Interviewer: What surface does this 79-residue minibinder cover on its target, a bacterial DUF6998 domain-containing protein?

Target sequence: MKFRLPPHVQELVAARNKLKDHFAAYDLRFTFDGNLVGDLGEAVAADLFGLRLTGRSNEGIDGYAPDDRSVQVKASGTRRGPAFRPVETKADHLIVLHLDYEACEGEVIYNGPEGRVVSELLPESWTGQHTVNLRGLLKLNDGVADEDRLPMIGSNQ

Starting binder: SKKARKRLVDEIADEATDAFLKYLDEQALEAIAALKAAAKSGLITAKEAEKKLDKVIDELDQKEAGFYVWIEKWAKANQ

Structure prediction before any mutation:
Amino acid sequence: MKFRLPPHVQELVAARNKLKDHFAAYDLRFTFDGNLVGDLGEAVAADLFGLRLTGRSNEGIDGYAPDDRSVQVKASGTRRGPAFRPVETKADHLIVLHLDYEACEGEVIYNGPEGRVVSELLPESWTGQHTVNLRGLLKLNDGVADEDRLPMIGSNQ
Amino acid sequence: SKKARKRLVDEIADEATDAFLKYLDEQALEAIAALKAAAKSGLITAKEAEKKLDKVIDELDQKEAGFYVWIEKWAKANQ
Repeated sequence: MKFRLPPHVQELVAARNKLKDHFAAYDLRFTFDGNLVGDLGEAVAADLFGLRLTGRSNEGIDGYAPDDRSVQVKASGTRRGPAFRPVETKADHLIVLHLDYEACEGEVIYNGPEGRVVSELLPESWTGQHTVNLRGLLKLNDGVADEDRLPMIGSNQ
Repeated sequence: SKKARKRLVDEIADEATDAFLKYLDEQALEAIAALKAAAKSGLITAKEAEKKLDKVIDELDQKEAGFYVWIEKWAKANQ
């Protein structure tokens, strides 16, 4: 479940810290979030699971597995669970990653059917964003049958 | 109109939710940074830092749960 991030992430963290030090008078965090975190999560998941990424043409589906399951990828560095919009609930499969930039490491939090997360951890309807509880994801992940998971490329499971 | 008011209320609730979720994430990052620094300096052990962080995250998740209940009631009352 745990994996290494590319070593270039260490270089990125170092550069961000230099900017933070340069502008220390303003007491800003220079947080890794938004599109950078999302793109890194998608790229890492594609490397781990062999995904064919589709870009931004279909909200809620980031790519396809080798067996053609549609896949959404969510990534977070906050130790809180990911947020879903109502249109982001239609993929066959969900990968949730936690990324620790300082340690240059990540962890697979959830590798299983998206529909199960939607039915068990999200309300029947909502507007805007709604977060899925991280501990709830971990619990559901423990219950996912091995045949329902995406295999990791080169993994010895 | 009733339809126009509903759209406005929904938009406000969406913006409030987005802002609140951003606030919770910022609080989590702040706690992570503070507890890592305290452990690195020897003020607390790594085990103590992890325990305190788990508690902070649980408290943030509880605030989030309460927010969804509150924002739904607010939206219904203002339609």

Designer: Mostly loops. Two binder helices set acidic side chains against the target's R29, R79, R80, R85 and R135, and reach its loop around T127 to T131. Every structure and binding effect here is a computational prediction, not a measurement.

Interviewer: In the first round, is E26->K expected to keep, gain or lose binding?

Designer: Likely to gain, so it is carried forward. On helix 1, E26 only grazes the target's R29, whereas lysine rests against it. The salt bridge to target R85 passes from binder D18 to D14, and binder E72 reaches target W126 and T127. Pairing positive charges hardly explains a gain, so those distant shifts may matter more.

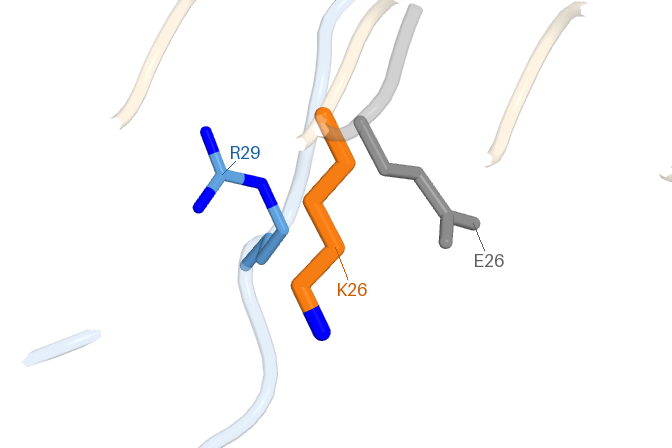
E26->K beside target R29, with the old side chain gray, the new one orange and target residues blue. These views use one predicted model apiece and draw its polar contacts as dashes; the discussion ignores those that don't recur across predictions.

Interviewer: Does E64->D improve the fit at the interface?

Designer: No, predicted binding worsens sharply. E64, on helix 2, forms a salt bridge with target R80 while touching and hydrogen-bonding to T131. The variant has no reliable placement. Aspartate keeps the charge but is one carbon shorter, so reach probably matters.

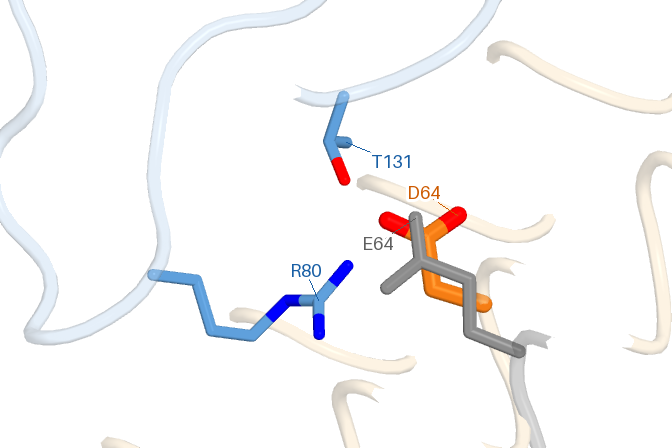
E64->D laid onto the earlier pose, with target R80 and T131.

Interviewer: What's the likely effect of L21->D?

Designer: Likely a large loss in binding. L21, on helix 1, lies against target T131, and the variant cannot be positioned with confidence. A carboxylate may pay too much for shedding water where leucine sits comfortably.

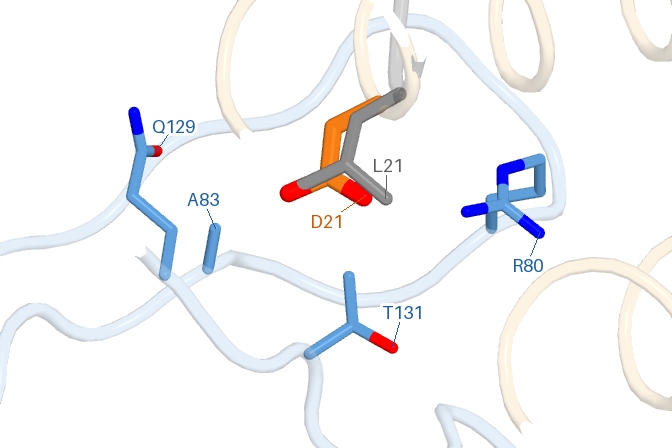
L21->D laid onto the earlier pose, with target R80, A83, Q129 and T131.

Interviewer: Tell me what E30->Q does to affinity.

Designer: It leaves predicted affinity about unchanged, so E30 stays. On helix 1, its salt bridge to target R29 becomes simple packing, suggesting that this charge pair contributes little.

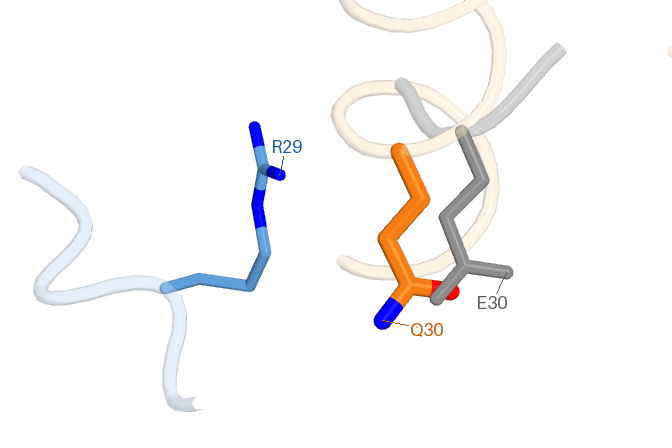
E30->Q beside target R29.

Interviewer: How's binding affected by D14->A?

Designer: Negatively, in the prediction. D14, on helix 1, pairs with target R85 and hydrogen-bonds to Q129, while alanine just leans on T127. Binder D18 takes over R85, but E72 loses its hold on target W126 and T127, so the cost may extend to both helices.

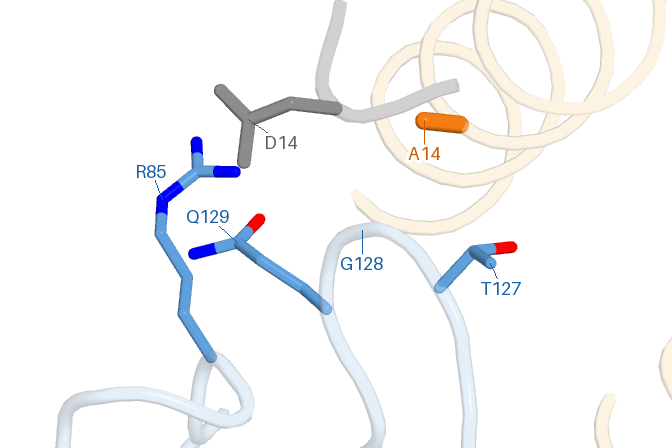
D14->A with target R85, T127, G128 and Q129.

Interviewer: Is E64->Q better, worse or the same as the best design so far?

Designer: Far worse, as modelled. Glutamine keeps the contacts with target T131 and hydrogen-bonds to R80, but the salt bridge is gone. Since its length is similar, the missing charge is the likely cause.

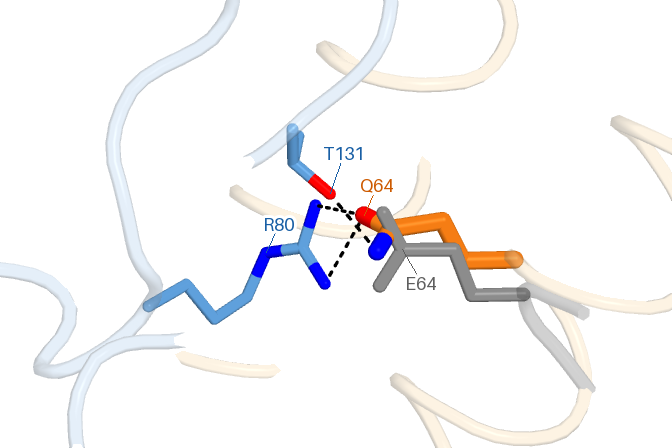
E64->Q with target R80 and T131.

Interviewer: Should we expect E50->D to keep, gain or lose binding?

Designer: Likely to keep it, and E50 stays. Either acid on helix 2 forms a salt bridge with target R79, so this site seems to tolerate a shorter reach.

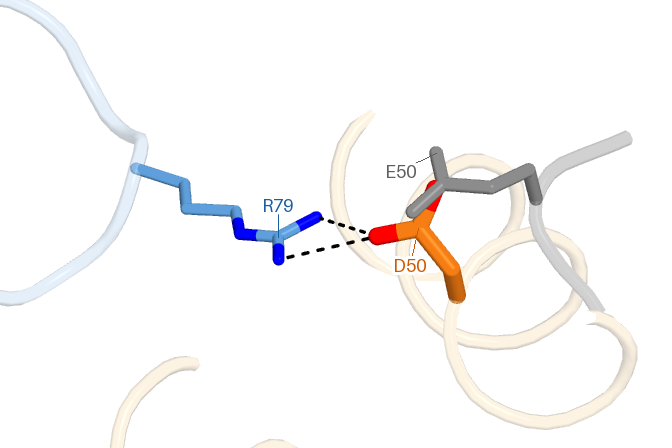
E50->D beside target R79.

Interviewer: Does E64->F improve complementarity?

Designer: No, computed binding falls steeply, and no dependable bound arrangement emerges. A bulky, nonpolar ring can supply neither the salt bridge to target R80 nor the side-chain hydrogen bond to T131, which plausibly explains it.

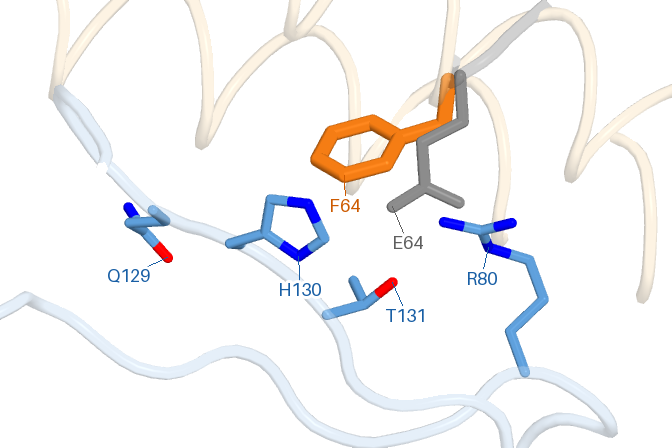
E64->F laid onto the earlier pose, with target R80, Q129, H130 and T131.

Interviewer: What is A75->L likely to do?

Designer: Likely weaken binding. A75, on helix 2, sits snugly against target T127, yet the larger leucine only brushes it. Binder E72 also loses its contacts with target W126 and T127, as though the extra bulk holds the helix off that loop.

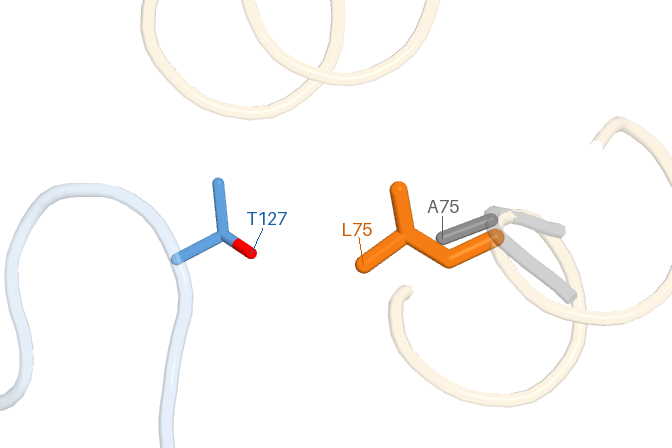
A75->L beside target T127, with the old binder laid onto the new pose.

Interviewer: What does D25->F do to affinity?

Designer: It greatly lowers predicted affinity. D25, on helix 1, touches target T78 and forms a salt bridge with R80. With phenylalanine, the binder's placement is uncertain. Lost charge, added bulk or both could be responsible.

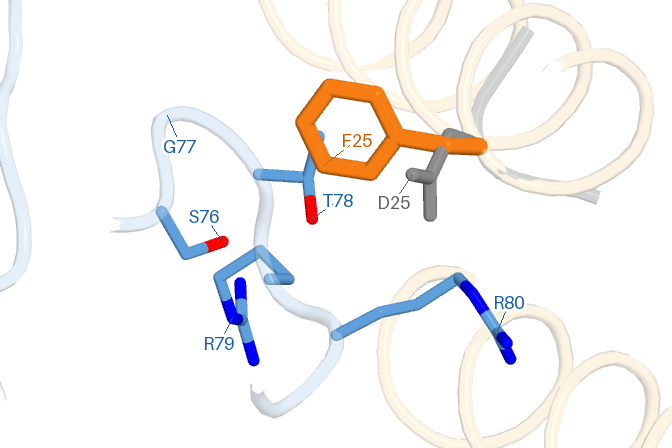
D25->F laid onto the earlier pose, with target S76 through R80.

Interviewer: How does binding respond to T17->H?

Designer: Negatively, by prediction. T17, on helix 1, rests on target Q129. Histidine adds contact with G128 and a hydrogen bond to Q129's backbone, but binder L21 and E64 stop packing against target T131. Accommodating the ring may cost more than its bond returns.

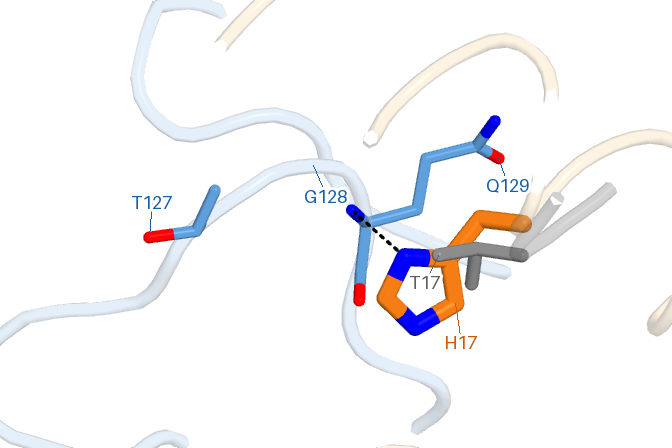
T17->H with target T127, G128 and Q129.

Interviewer: Is E72->N better, worse or the same?

Designer: Predicted to be worse than the best design so far. On helix 2, asparagine keeps the hydrogen bonds to target T127 but loses glutamate's packing against W126 and T127. Length probably helps here, although the charge changes too.

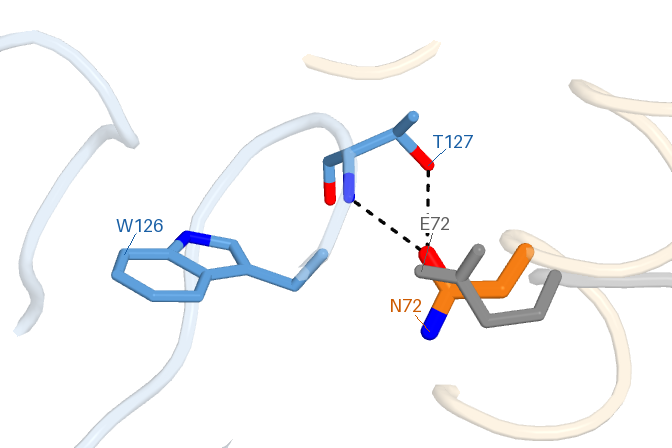
E72->N with target W126 and T127.

Interviewer: Would D14->N be expected to keep, gain or lose binding?

Designer: Likely to lose it. Asparagine leaves target R85 and Q129 to hydrogen-bond with T127 and G128, and binder E72 again lets go of the loop. With size nearly preserved, this points to the charge that alanine also lacks.

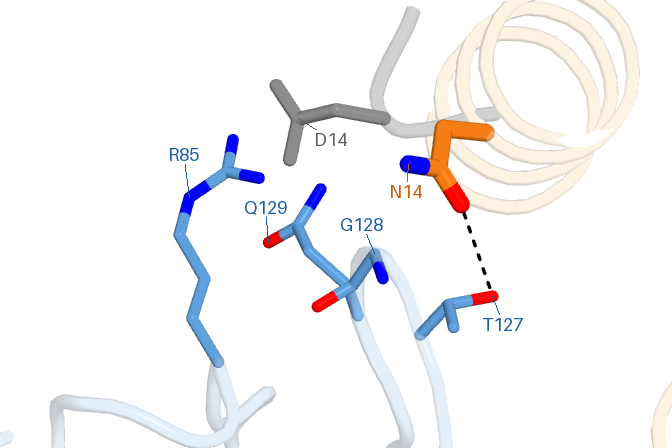
D14->N with target R85, T127, G128 and Q129.

Interviewer: Does Y68->N make for a better interface?

Designer: Yes, predicted binding improves, and it joins K26 in the best design so far. Y68, on helix 2, lies against target H130 and hydrogen-bonds to T131's backbone, whereas asparagine merely skims Q129 and H130. Those losses don't explain the gain. Elsewhere, binder T17, I32 and I57 pick up target G128, T78 and R80 respectively, while L21 leaves target T131. Perhaps removing the ring lets the helices settle more favorably.

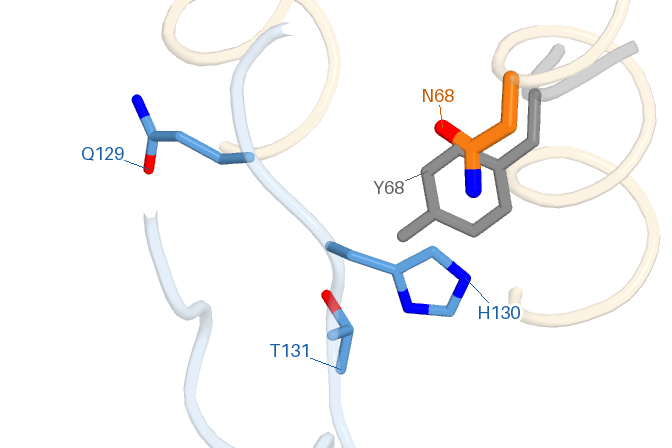
Y68->N with target Q129, H130 and T131.

Interviewer: With N68 in place, what's the likely effect of E64->D?

Designer: Again, likely a large loss. Glutamate links target R80 and T131, but aspartate pairs with R135, and the binder sits differently. The shorter acid seems unable to sustain the original arrangement.

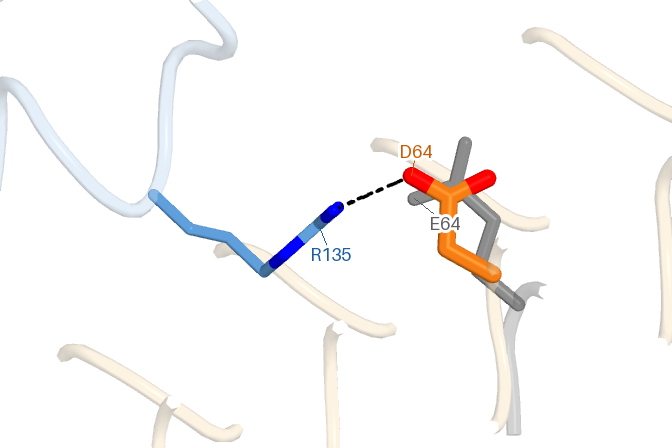
E64->D beside target R135, with the old binder laid onto the new pose.

Interviewer: Tell me what T17->S does to affinity.

Designer: It raises predicted affinity, and the replacement is kept. Serine retains threonine's packing against target G128 and Q129 and adds a hydrogen bond to Q129's backbone. Histidine makes that bond too yet fares worse, so the advantage probably lies in making it with little bulk.

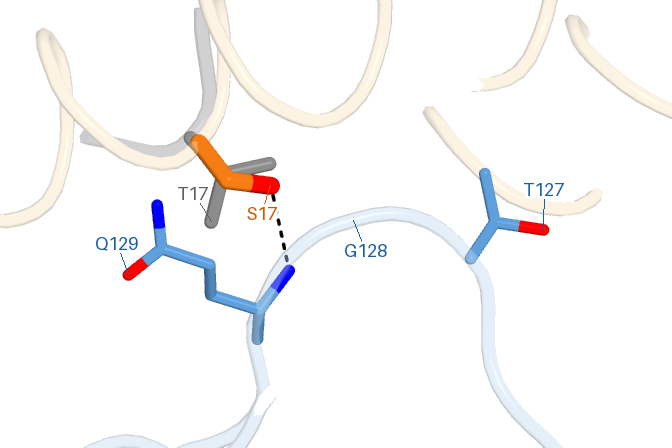
T17->S with target T127, G128 and Q129.

Interviewer: Which design is best across these rounds?

Designer: T17->S + E26->K + Y68->N, which has a confidently modelled interface and is predicted to bind far better than the start.

Its sequence: SKKARKRLVDEIADEASDAFLKYLDKQALEAIAALKAAAKSGLITAKEAEKKLDKVIDELDQKEAGFNVWIEKWAKANQ

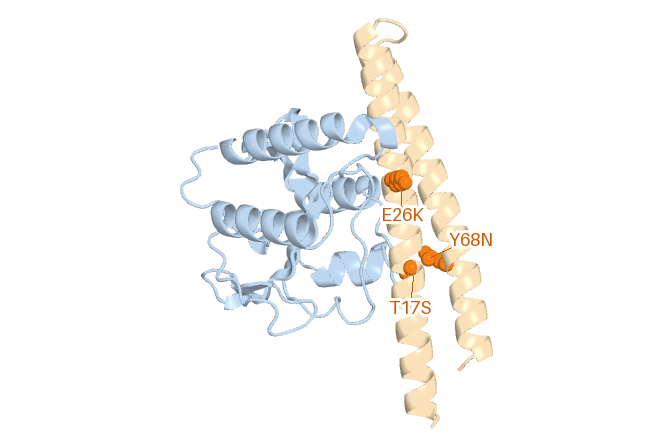
The final complex, with the target pale blue, the binder pale orange and side chains that differ from the start as orange spheres.

Interviewer: So what does this target want from a binder?

Designer: The predictions favor well-placed acids. At binder position 64, glutamate appears to supply both the charge and the reach to span target R80 and T131. Binder D25 also pairs with R80, D14 pairs with target R85, and E72 holds target T127. Binder D54, D58 and D61 form further salt bridges, but their importance is untested. Position 30 tolerates a neutral amide, and position 50 a shorter acid.

Along the target's T127 to T131 loop, the predictions favor a hydrophobic leucine at binder position 21 and compact side chains nearby: serine at 17, asparagine at 68 and alanine at 75. They also prefer lysine to glutamate at 26, for unclear reasons. They disfavor shortening or neutralizing E64, neutralizing D14, an acid at 21, phenylalanine at 25, asparagine at 72, and extra bulk at 17 or 75.